# Designing a minibinder against a Nitrososphaera monooxygenase

The target is a protein from Nitrososphaera annotated as an antibiotic biosynthesis monooxygenase. The site combines a helical stretch, a proline-containing loop and neighboring strands, with nonpolar patches among polar and charged side chains.

Target sequence: MALADQLVEKRALLEGMVFVAIADIELKKGKEEEFKKWFLQSNRVLARQDGFIARKLLKSPNGSQHRIMVIMESKEAFAKMHTTSEHAKLHTEALAFMARPPKISAYDSVS

Starting binder, 77 residues: DELRRLLRRLERYLDRMLEELVRAVRRERRKGGSKEEAKRLARFYRAYFDNYRDFFEELIRDMEREDRERRRRRRRR

Folding the sequences together gives this model.
């Protein structure tokens, strides 16, 4: 892909309206490295979904708090992703790593 | 209509998710897990399902509201 095409693609992403879902999670003790490995693999599966932009595992720089951030082109794309068997399987697998039920919130971009 | 079909599919997904969580608890019990461990896991999955269902019900209401507003703008013009 030519550099100019990459810059245009990056600019379009930044200028488009997006839907962001954030899950506050707490991992079981000793499971962080295994979860990171699983998470990277799960991203490869989910990246094929229509309207998928990005999915990141975040950690507080000075703490142990983790968050999962999912960025989709729309809330409709987010909802459609959840209707797939691939997502359902991954969702169930992720819960095995959790010390407590994740809390989920969502945001429409305003700019 | 496309939105109505999506909402029906999402409802079925939530039903299947609950079934999968029940199956996960039963699998733990069959692996020799104690009854108390199975009960703890069931409470965890039930709480998670309730939170997730509430999240999606709100998301569905938002999508329905936005669809109604789009239809009103077209008709009002």
């Amino acid at each position: 892909m030519a550099l100019a095409d990459q810059l245009v693609e990056k600019r379009a992403l930044l200028e488009g309206m997006v839907f962001v879902a954030i899950a506050d999670i707490e991992l079981k003790k000793g499971k962080e490295e295994e979860f990171k490995k699983w998470f990277l693999q799960s991203n490869r599966v989910l990246a094929r979904q229509d309207g998928f932009i990005a999915r990141k595992l975040l950690k507080s720089p000075n703490g142990s708090q983790h968050r999962i951030m999912v960025i989709m082109e729309s809330k409709e794309a987010f909802a459609k992703m959840h209707t797939t068997s691939e997502h359902a399987k991954l969702h169930t697998e992720a819960l095995a790593f959790m010390a407590r039920p994740p809390k989920i919130s969502a945001y429409d971009s305003v700019s | 209509d496309e939105l109505r079909r999506l909402l029906r599919r999402l409802e079925r997904y939530l039903d299947r998710m609950l079934e999968e969580l029940v199956r996960a608890v039963r699998r733990e019990r069959r692996k020799g897990g104690s009854k108390e461990e199975a009960k703890r896991l069931a409470r965890f999955y039930r709480a998670y399902f309730d939170n997730y269902r509430d999240f999606f019900e709100e998301l569905i209401r938002d999508m329905e509201r936005e669809d109604r507003e789009r239809r009103r703008r077209r008709r009002r013009r």

The binder's first helix lies along target E76 to H91. Its second runs from the target's M98–P102 loop, past H91 and F78, to K75. All structures and binding effects here are predictions from modelled interfaces, and none is measured. Each round mutates the current lead, initially the starting binder, and is compared with it.

## F44→L

What happens when F44, on the binder's second helix, becomes leucine? Predicted binding is much weaker, and the starting binder remains the lead.

Phenylalanine rests against target M98, R100 and P101. Leucine still reaches the last two but loses M98. Both side chains are hydrophobic, so the likely difference is the ring's ability to span this loop.

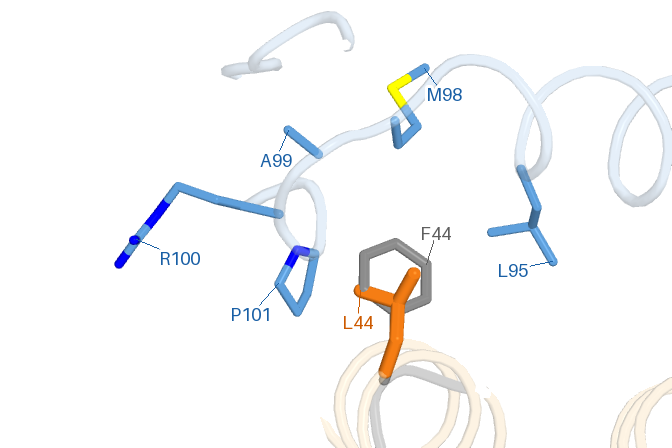
F44→L beside target M98, R100 and P101, with the old side chain gray, the new one orange and target residues blue. Here and below, any dashes link polar atoms that lie close in one sampled model; only those that persist from model to model count as bonds in the text.

## A47→E + D62→I

How does the second helix fare with A47→E + D62→I? The pair is predicted to stabilize the complex, and both mutations carry forward.

Glutamate keeps alanine's contact with target P101. Aspartate 62 only grazes target K75, whereas isoleucine settles against it. Lysine has a long hydrocarbon stem that can welcome a nonpolar neighbor, which may explain the gain, though neither mutation is tested alone.

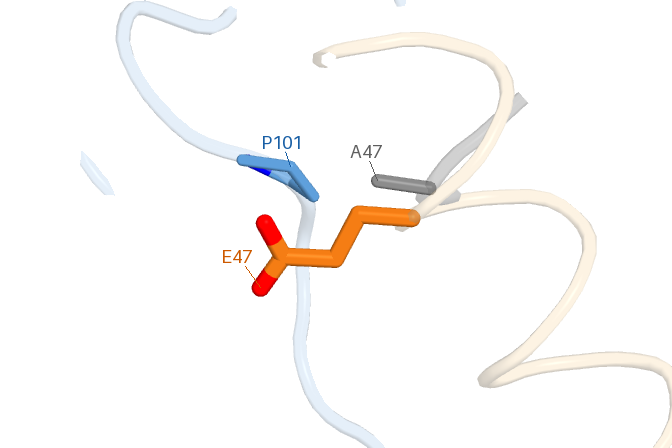
A47→E beside target P101.

## R9→A

What if R9, on the first helix, shrinks to alanine? Predicted binding is stronger, and this variant becomes the current lead.

Arginine hydrogen-bonds to target T83 but also brings positive charge near target K80. Alanine gives up the bond, keeps contact with T83 and removes the repulsion, while binder F44 picks up target L95. Relieving the charge conflict seems to be worth more than the bond.

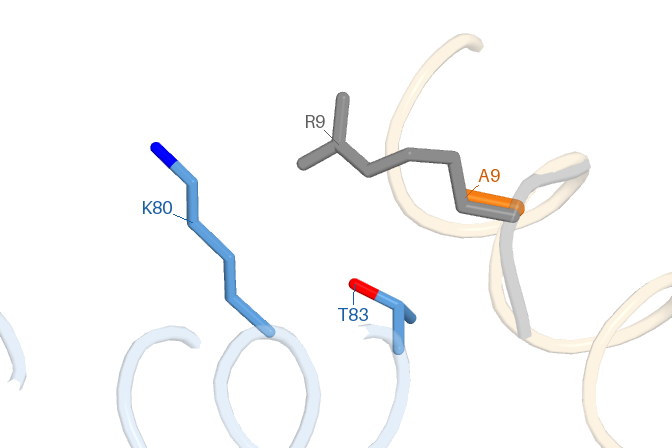
R9→A near target K80 and T83.

## F55→Y + M63→Y

What do two tyrosines, F55→Y + M63→Y, do for the second helix? They are computed to be highly unfavorable, and the lead stays.

Binder F55 lies against target F78, I104, S105 and A106, and M63 against target K75 and E76. The variant has no reliable placement, so its contacts are unknown. A hydroxyl may suit the largely nonpolar patch at 55 poorly, but added bulk at 63 could also be responsible.

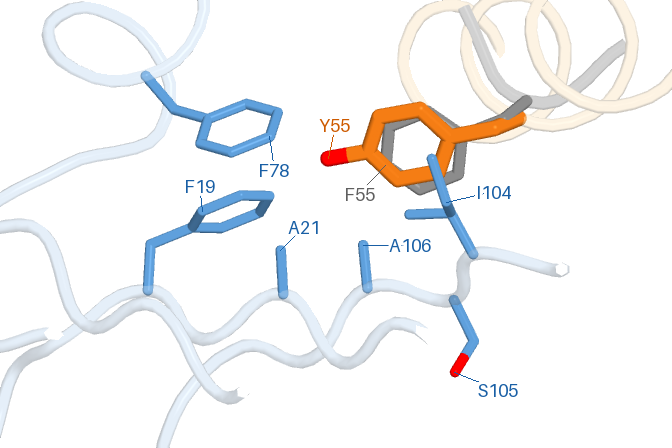
F55→Y among target F78, I104, S105 and A106.

## F56→M + E66→L

Where does F56→M + E66→L, on the same helix, take us? Predicted binding is far weaker, so neither mutation is kept.

In the lead, F56 meets target F78, A79 and H82. Binder E66 forms a salt bridge with target K75, despite sitting near the acidic target residues E76 and D108. The variant cannot be positioned with confidence. Losing the ring, the charge pair or both could account for that.

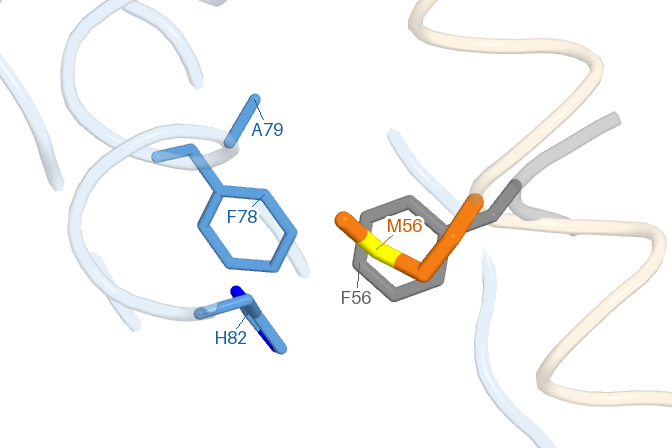
F56→M facing target F78, A79 and H82.

## E47→D + E66→S

What comes of shortening two second-helix glutamates with E47→D + E66→S? This is predicted to destabilize the complex severely, leaving the lead unchanged.

Binder E47 touches target P101, and E66 pairs with target K75. No dependable binding arrangement emerges for the variant. Serine cannot form the salt bridge, and both replacements favor helices less than glutamate does, so the binder's own shape may also suffer.

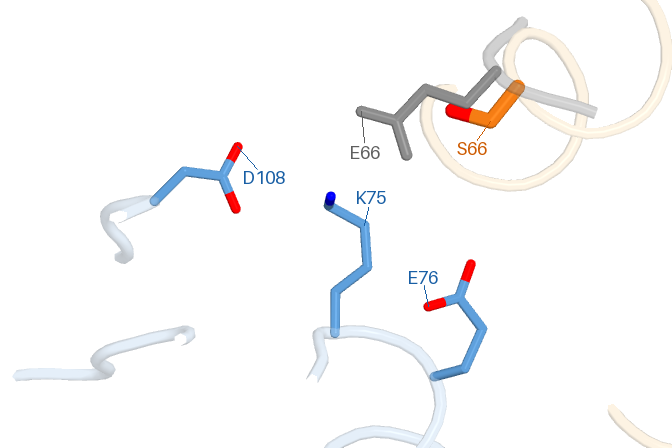
E66→S near target K75, E76 and D108.

## M17→Q

How does M17→Q, on the first helix, compare? Predicted binding is weaker, and the lead keeps its methionine.

Neither side chain contacts the target consistently in this setting. Elsewhere, binder F44 loses target L95. The contacts at 17 do not explain the decline.

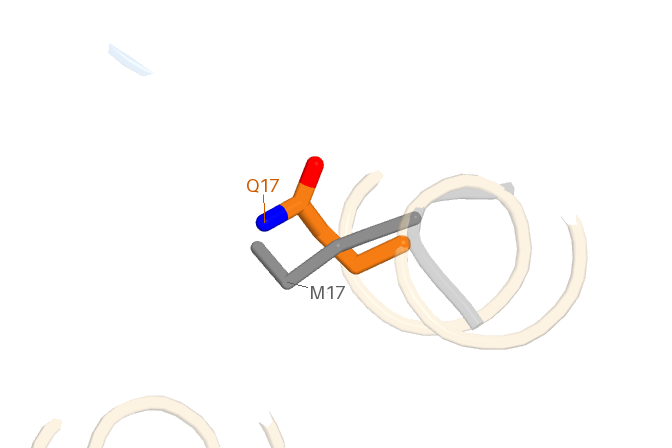
M17→Q, with no target residue close enough to be drawn.

## N51→E + I62→W

What should we expect from N51→E + I62→W on the second helix? The combination is computed to be strongly unfavorable and is set aside.

Asparagine 51 hydrogen-bonds to the backbone of target P102. Glutamate loses that bond and lies against target K103. Tryptophan extends position 62's reach from target K75 to F19, A106, Y107 and D108. Binder Y48 gains target P101 and L59 gains target F78, but Y52 loses a hydrogen bond to target H91. Broader contact may fail to repay the lost bonds, although the two mutations cannot be separated.

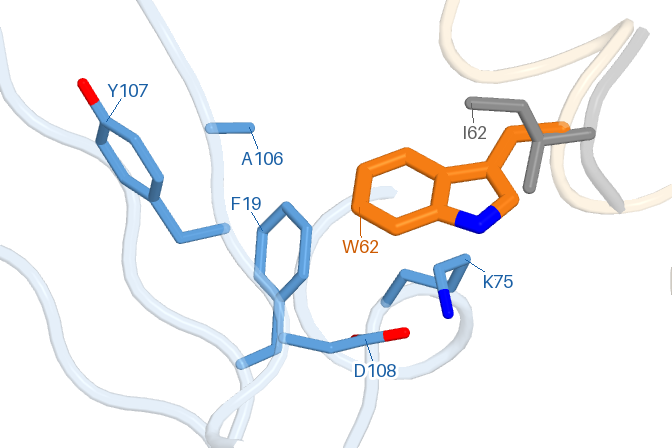
I62→W beside target F19, K75, A106, Y107 and D108.

## Y48→I + Y52→S + F55→Y

How does the middle of the second helix respond to Y48→I + Y52→S + F55→Y? Predicted binding falls sharply, and the lead holds.

Both of the lead's tyrosines here hydrogen-bond to target H91. Y48 also covers target L95 and P102, while Y52 and F55 share target I104. The variant's placement is uncertain. Removing two rings and their bonds probably hollows out the interface, and F55→Y again has no test of its own.

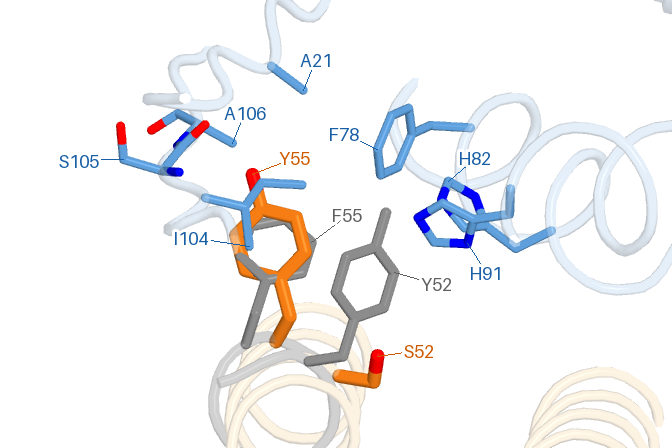
F55→Y and Y52→S, laid onto the earlier design's pose, near target F78, H82, H91 and I104.

## E2→R + M17→Q + S34→D

What about E2→R + M17→Q + S34→D, two mutations on the first helix and one in the loop? Together they are predicted to stabilize the complex greatly, and all three enter the current lead.

None of the original residues has a lasting target contact. Now R2 forms a salt bridge with target E76, and Q17 lies against target A88 and T92 while hydrogen-bonding to H91. Binder D34 still makes no consistent contact.

Nearby, binder L10 gains target H82, while Y13 leaves H82 for target T83 and bonds to its backbone. Binder L6 loses target E76, and F44 loses target L95.

Recall that M17→Q alone is computed to be unfavorable, so its effect appears to depend on its companions. Perhaps the salt bridge seats the helix where glutamine can reach, but no variant isolates that.

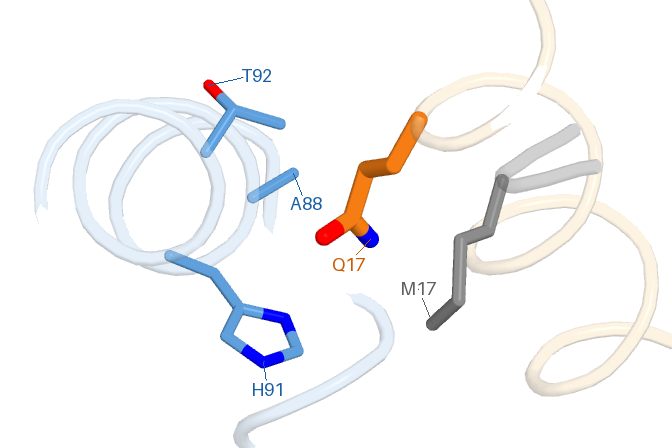
M17→Q beside target A88, H91 and T92.

## L21→E + F55→Q

What follows from one polar mutation on each helix, L21→E + F55→Q? Predicted binding is much weaker, and neither carries forward.

Binder L21 touches target T92, and F55 covers target F78, I104 and A106. The modelling finds no convincing fit for the variant. Polar groups are costly to bury without partners, a plausible problem at either position.

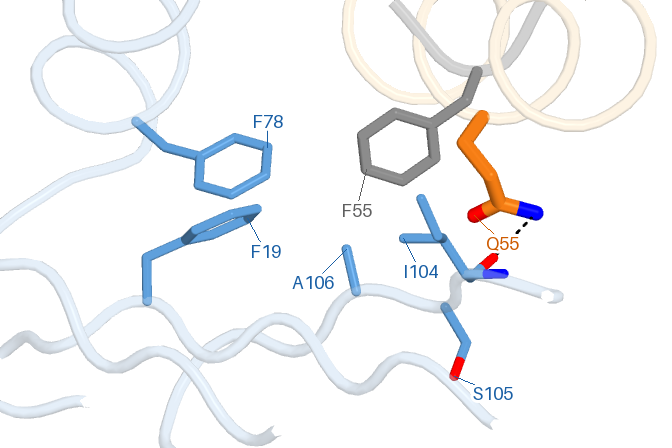
F55→Q facing target F78, I104 and A106.

## Y45→E + Y48→V + F56→R

How do Y45→E + Y48→V + F56→R affect the second helix? They are predicted to destabilize the complex greatly, so the lead stands.

Binder Y45 only brushes target L95 and A96, but Y48 bonds to target H91 and covers L95, P102 and I104. Binder F56 adjoins target F78, A79 and H82. With no trustworthy structure for the variant, we can only infer that valine leaves a gap or that the new charges are poorly accommodated.

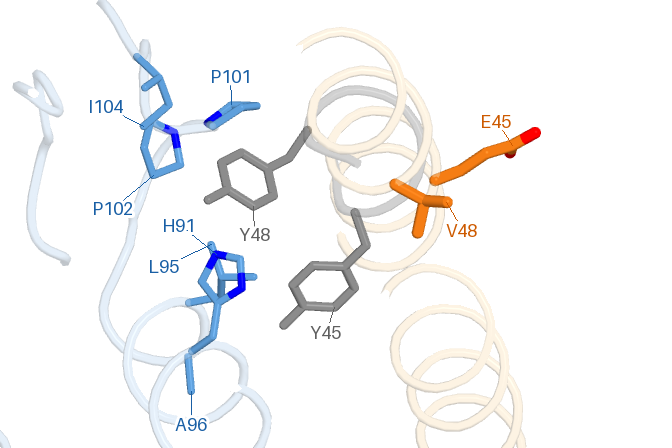
Y48→V and Y45→E, laid onto the earlier design's pose, near target H91, L95, A96 and P102.

## Y13→D + L14→N + Q17→M

What does the first helix make of Y13→D + L14→N + Q17→M? The set is computed to be very unfavorable and is dropped.

Tyrosine 13 bonds to the backbone of target T83 and touches T83 and T84, whereas aspartate keeps only the touch on T83. Asparagine 14 loses leucine's faint contact with target H91. Methionine 17 meets target A88 and H91 but gives up T92 and the hydrogen bond.

Binder F49 also loses target H91. New contacts from binder F44 to target L95, and from E47 and Y48 to target P101, apparently cannot compensate.

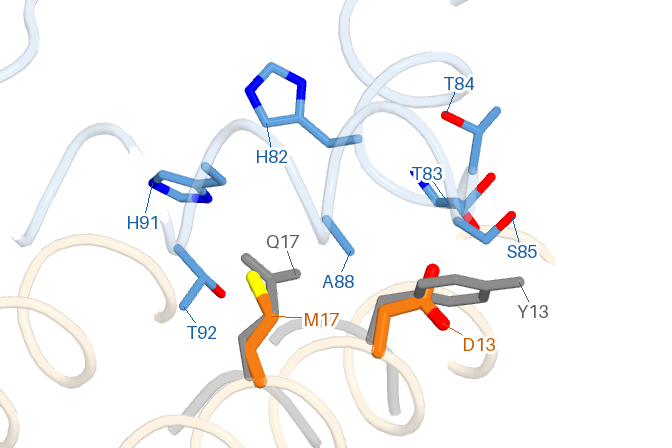
Y13→D and Q17→M near target T83, T84, A88, H91 and T92.

## Y13→D

And Y13→D by itself? Predicted binding is again far weaker than the lead's, and tyrosine stays.

Aspartate merely skims target H82, T83 and A88, without the backbone bond, and binder Q17 loses target T92. The same gains appear at binder F44, E47 and Y48. This mutation alone suffices for a large predicted loss, probably because the short side chain cannot replace tyrosine's reach and bonding.

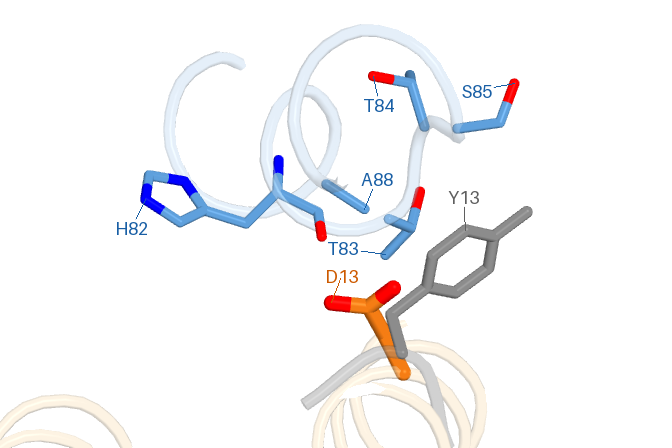
Y13→D near target H82, T83 and A88.

## R2→T + Y13→M

How does R2→T + Y13→M play out on the first helix? It is predicted to destabilize the complex substantially, and the lead is retained.

Threonine loses arginine's salt bridge to target E76. Methionine gives up tyrosine's hold on target T83 and T84 and only grazes H82. The result fits a preference for tyrosine at 13, though the missing salt bridge may share the blame.

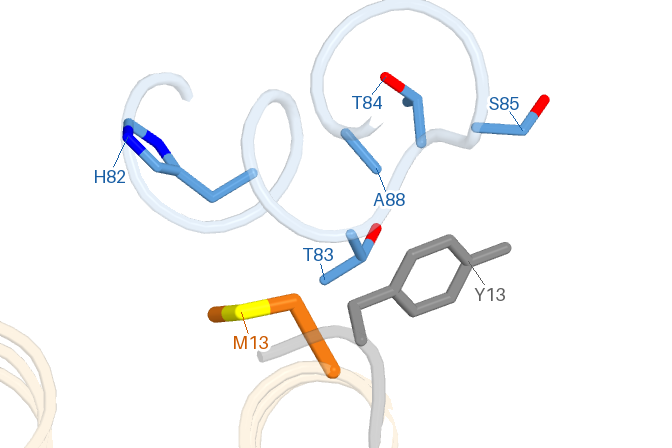
Y13→M near target H82, T83 and T84.

## F44→Y + E47→Q + F56→Y

What results from F44→Y + E47→Q + F56→Y, all on the second helix? Predicted binding is much weaker, so none is adopted.

Binder F44 spans target M98, R100 and P101, E47 lightly touches P101, and F56 meets target F78, A79 and H82. The variant has no well-defined position. The added hydroxyls may crowd these contacts or lack partners, but the lost charge at 47 could matter too.

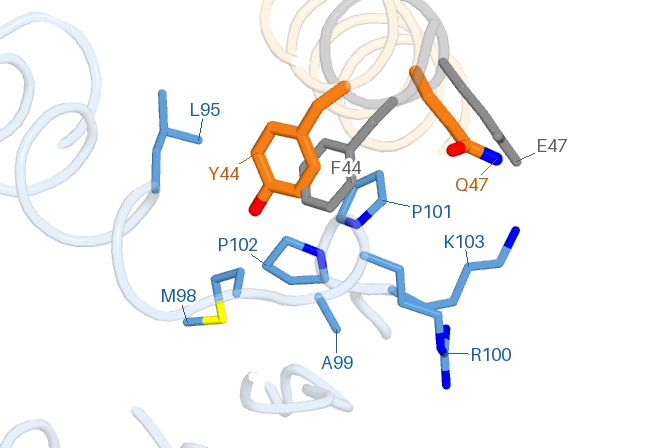
F44→Y and E47→Q beside target M98, R100 and P101.

## E20→Y

What does E20→Y do on the first helix? It is computed to be unfavorable, and the lead keeps glutamate.

Either side chain just brushes target T92. The differences lie elsewhere: binder A9 and Y13 lose target T83, including Y13's backbone bond, and Y13 turns to target H82 and A88 and bonds to H91. That rearrangement may be the cost, but the contacts at 20 do not explain it.

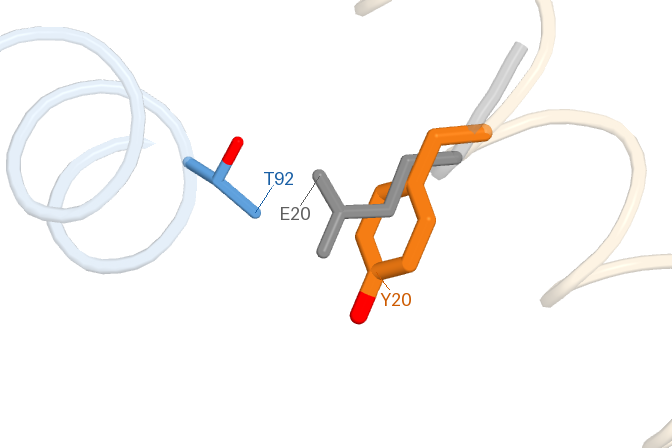
E20→Y beside target T92.

## The best design overall

The best design carries E2→R + R9→A + M17→Q + S34→D + A47→E + D62→I. Its predicted binding is far stronger than the starting binder's, and its interface is modelled with confidence.

Final sequence: DRLRRLLRALERYLDRQLEELVRAVRRERRKGGDKEEAKRLARFYREYFDNYRDFFEELIRIMEREDRERRRRRRRR

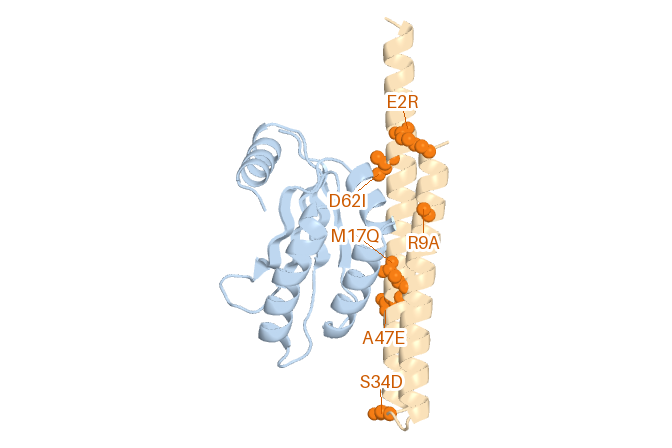
The final complex, with the target pale blue, the binder pale orange and side chains that differ from the start as orange spheres.

## What this target wants

The predictions favor an aromatic face on the binder's second helix: phenylalanine at 44 across the target's M98–P101 loop, tyrosines at 48 and 52 bonding to target H91 and H82, and phenylalanines at 55 and 56 around target F78. Only F44 is tested alone, so evidence for the others comes from combined mutations. Around target K75, the favored design places nonpolar L59, I62 and M63 beside an acidic E66.

On the first helix, the predictions favor tyrosine at 13 against target T83 and alanine at 9. Arginine at 2, opposite target E76, and glutamine at 17, by target H91, are favored as part of a set that includes binder D34.

They disfavor positive charge near target K80, shrinking the interface rings and, more tentatively, adding polar groups at 55 or 56. Extra bulk alone brings no assurance of stronger predicted binding, especially when existing hydrogen bonds are lost.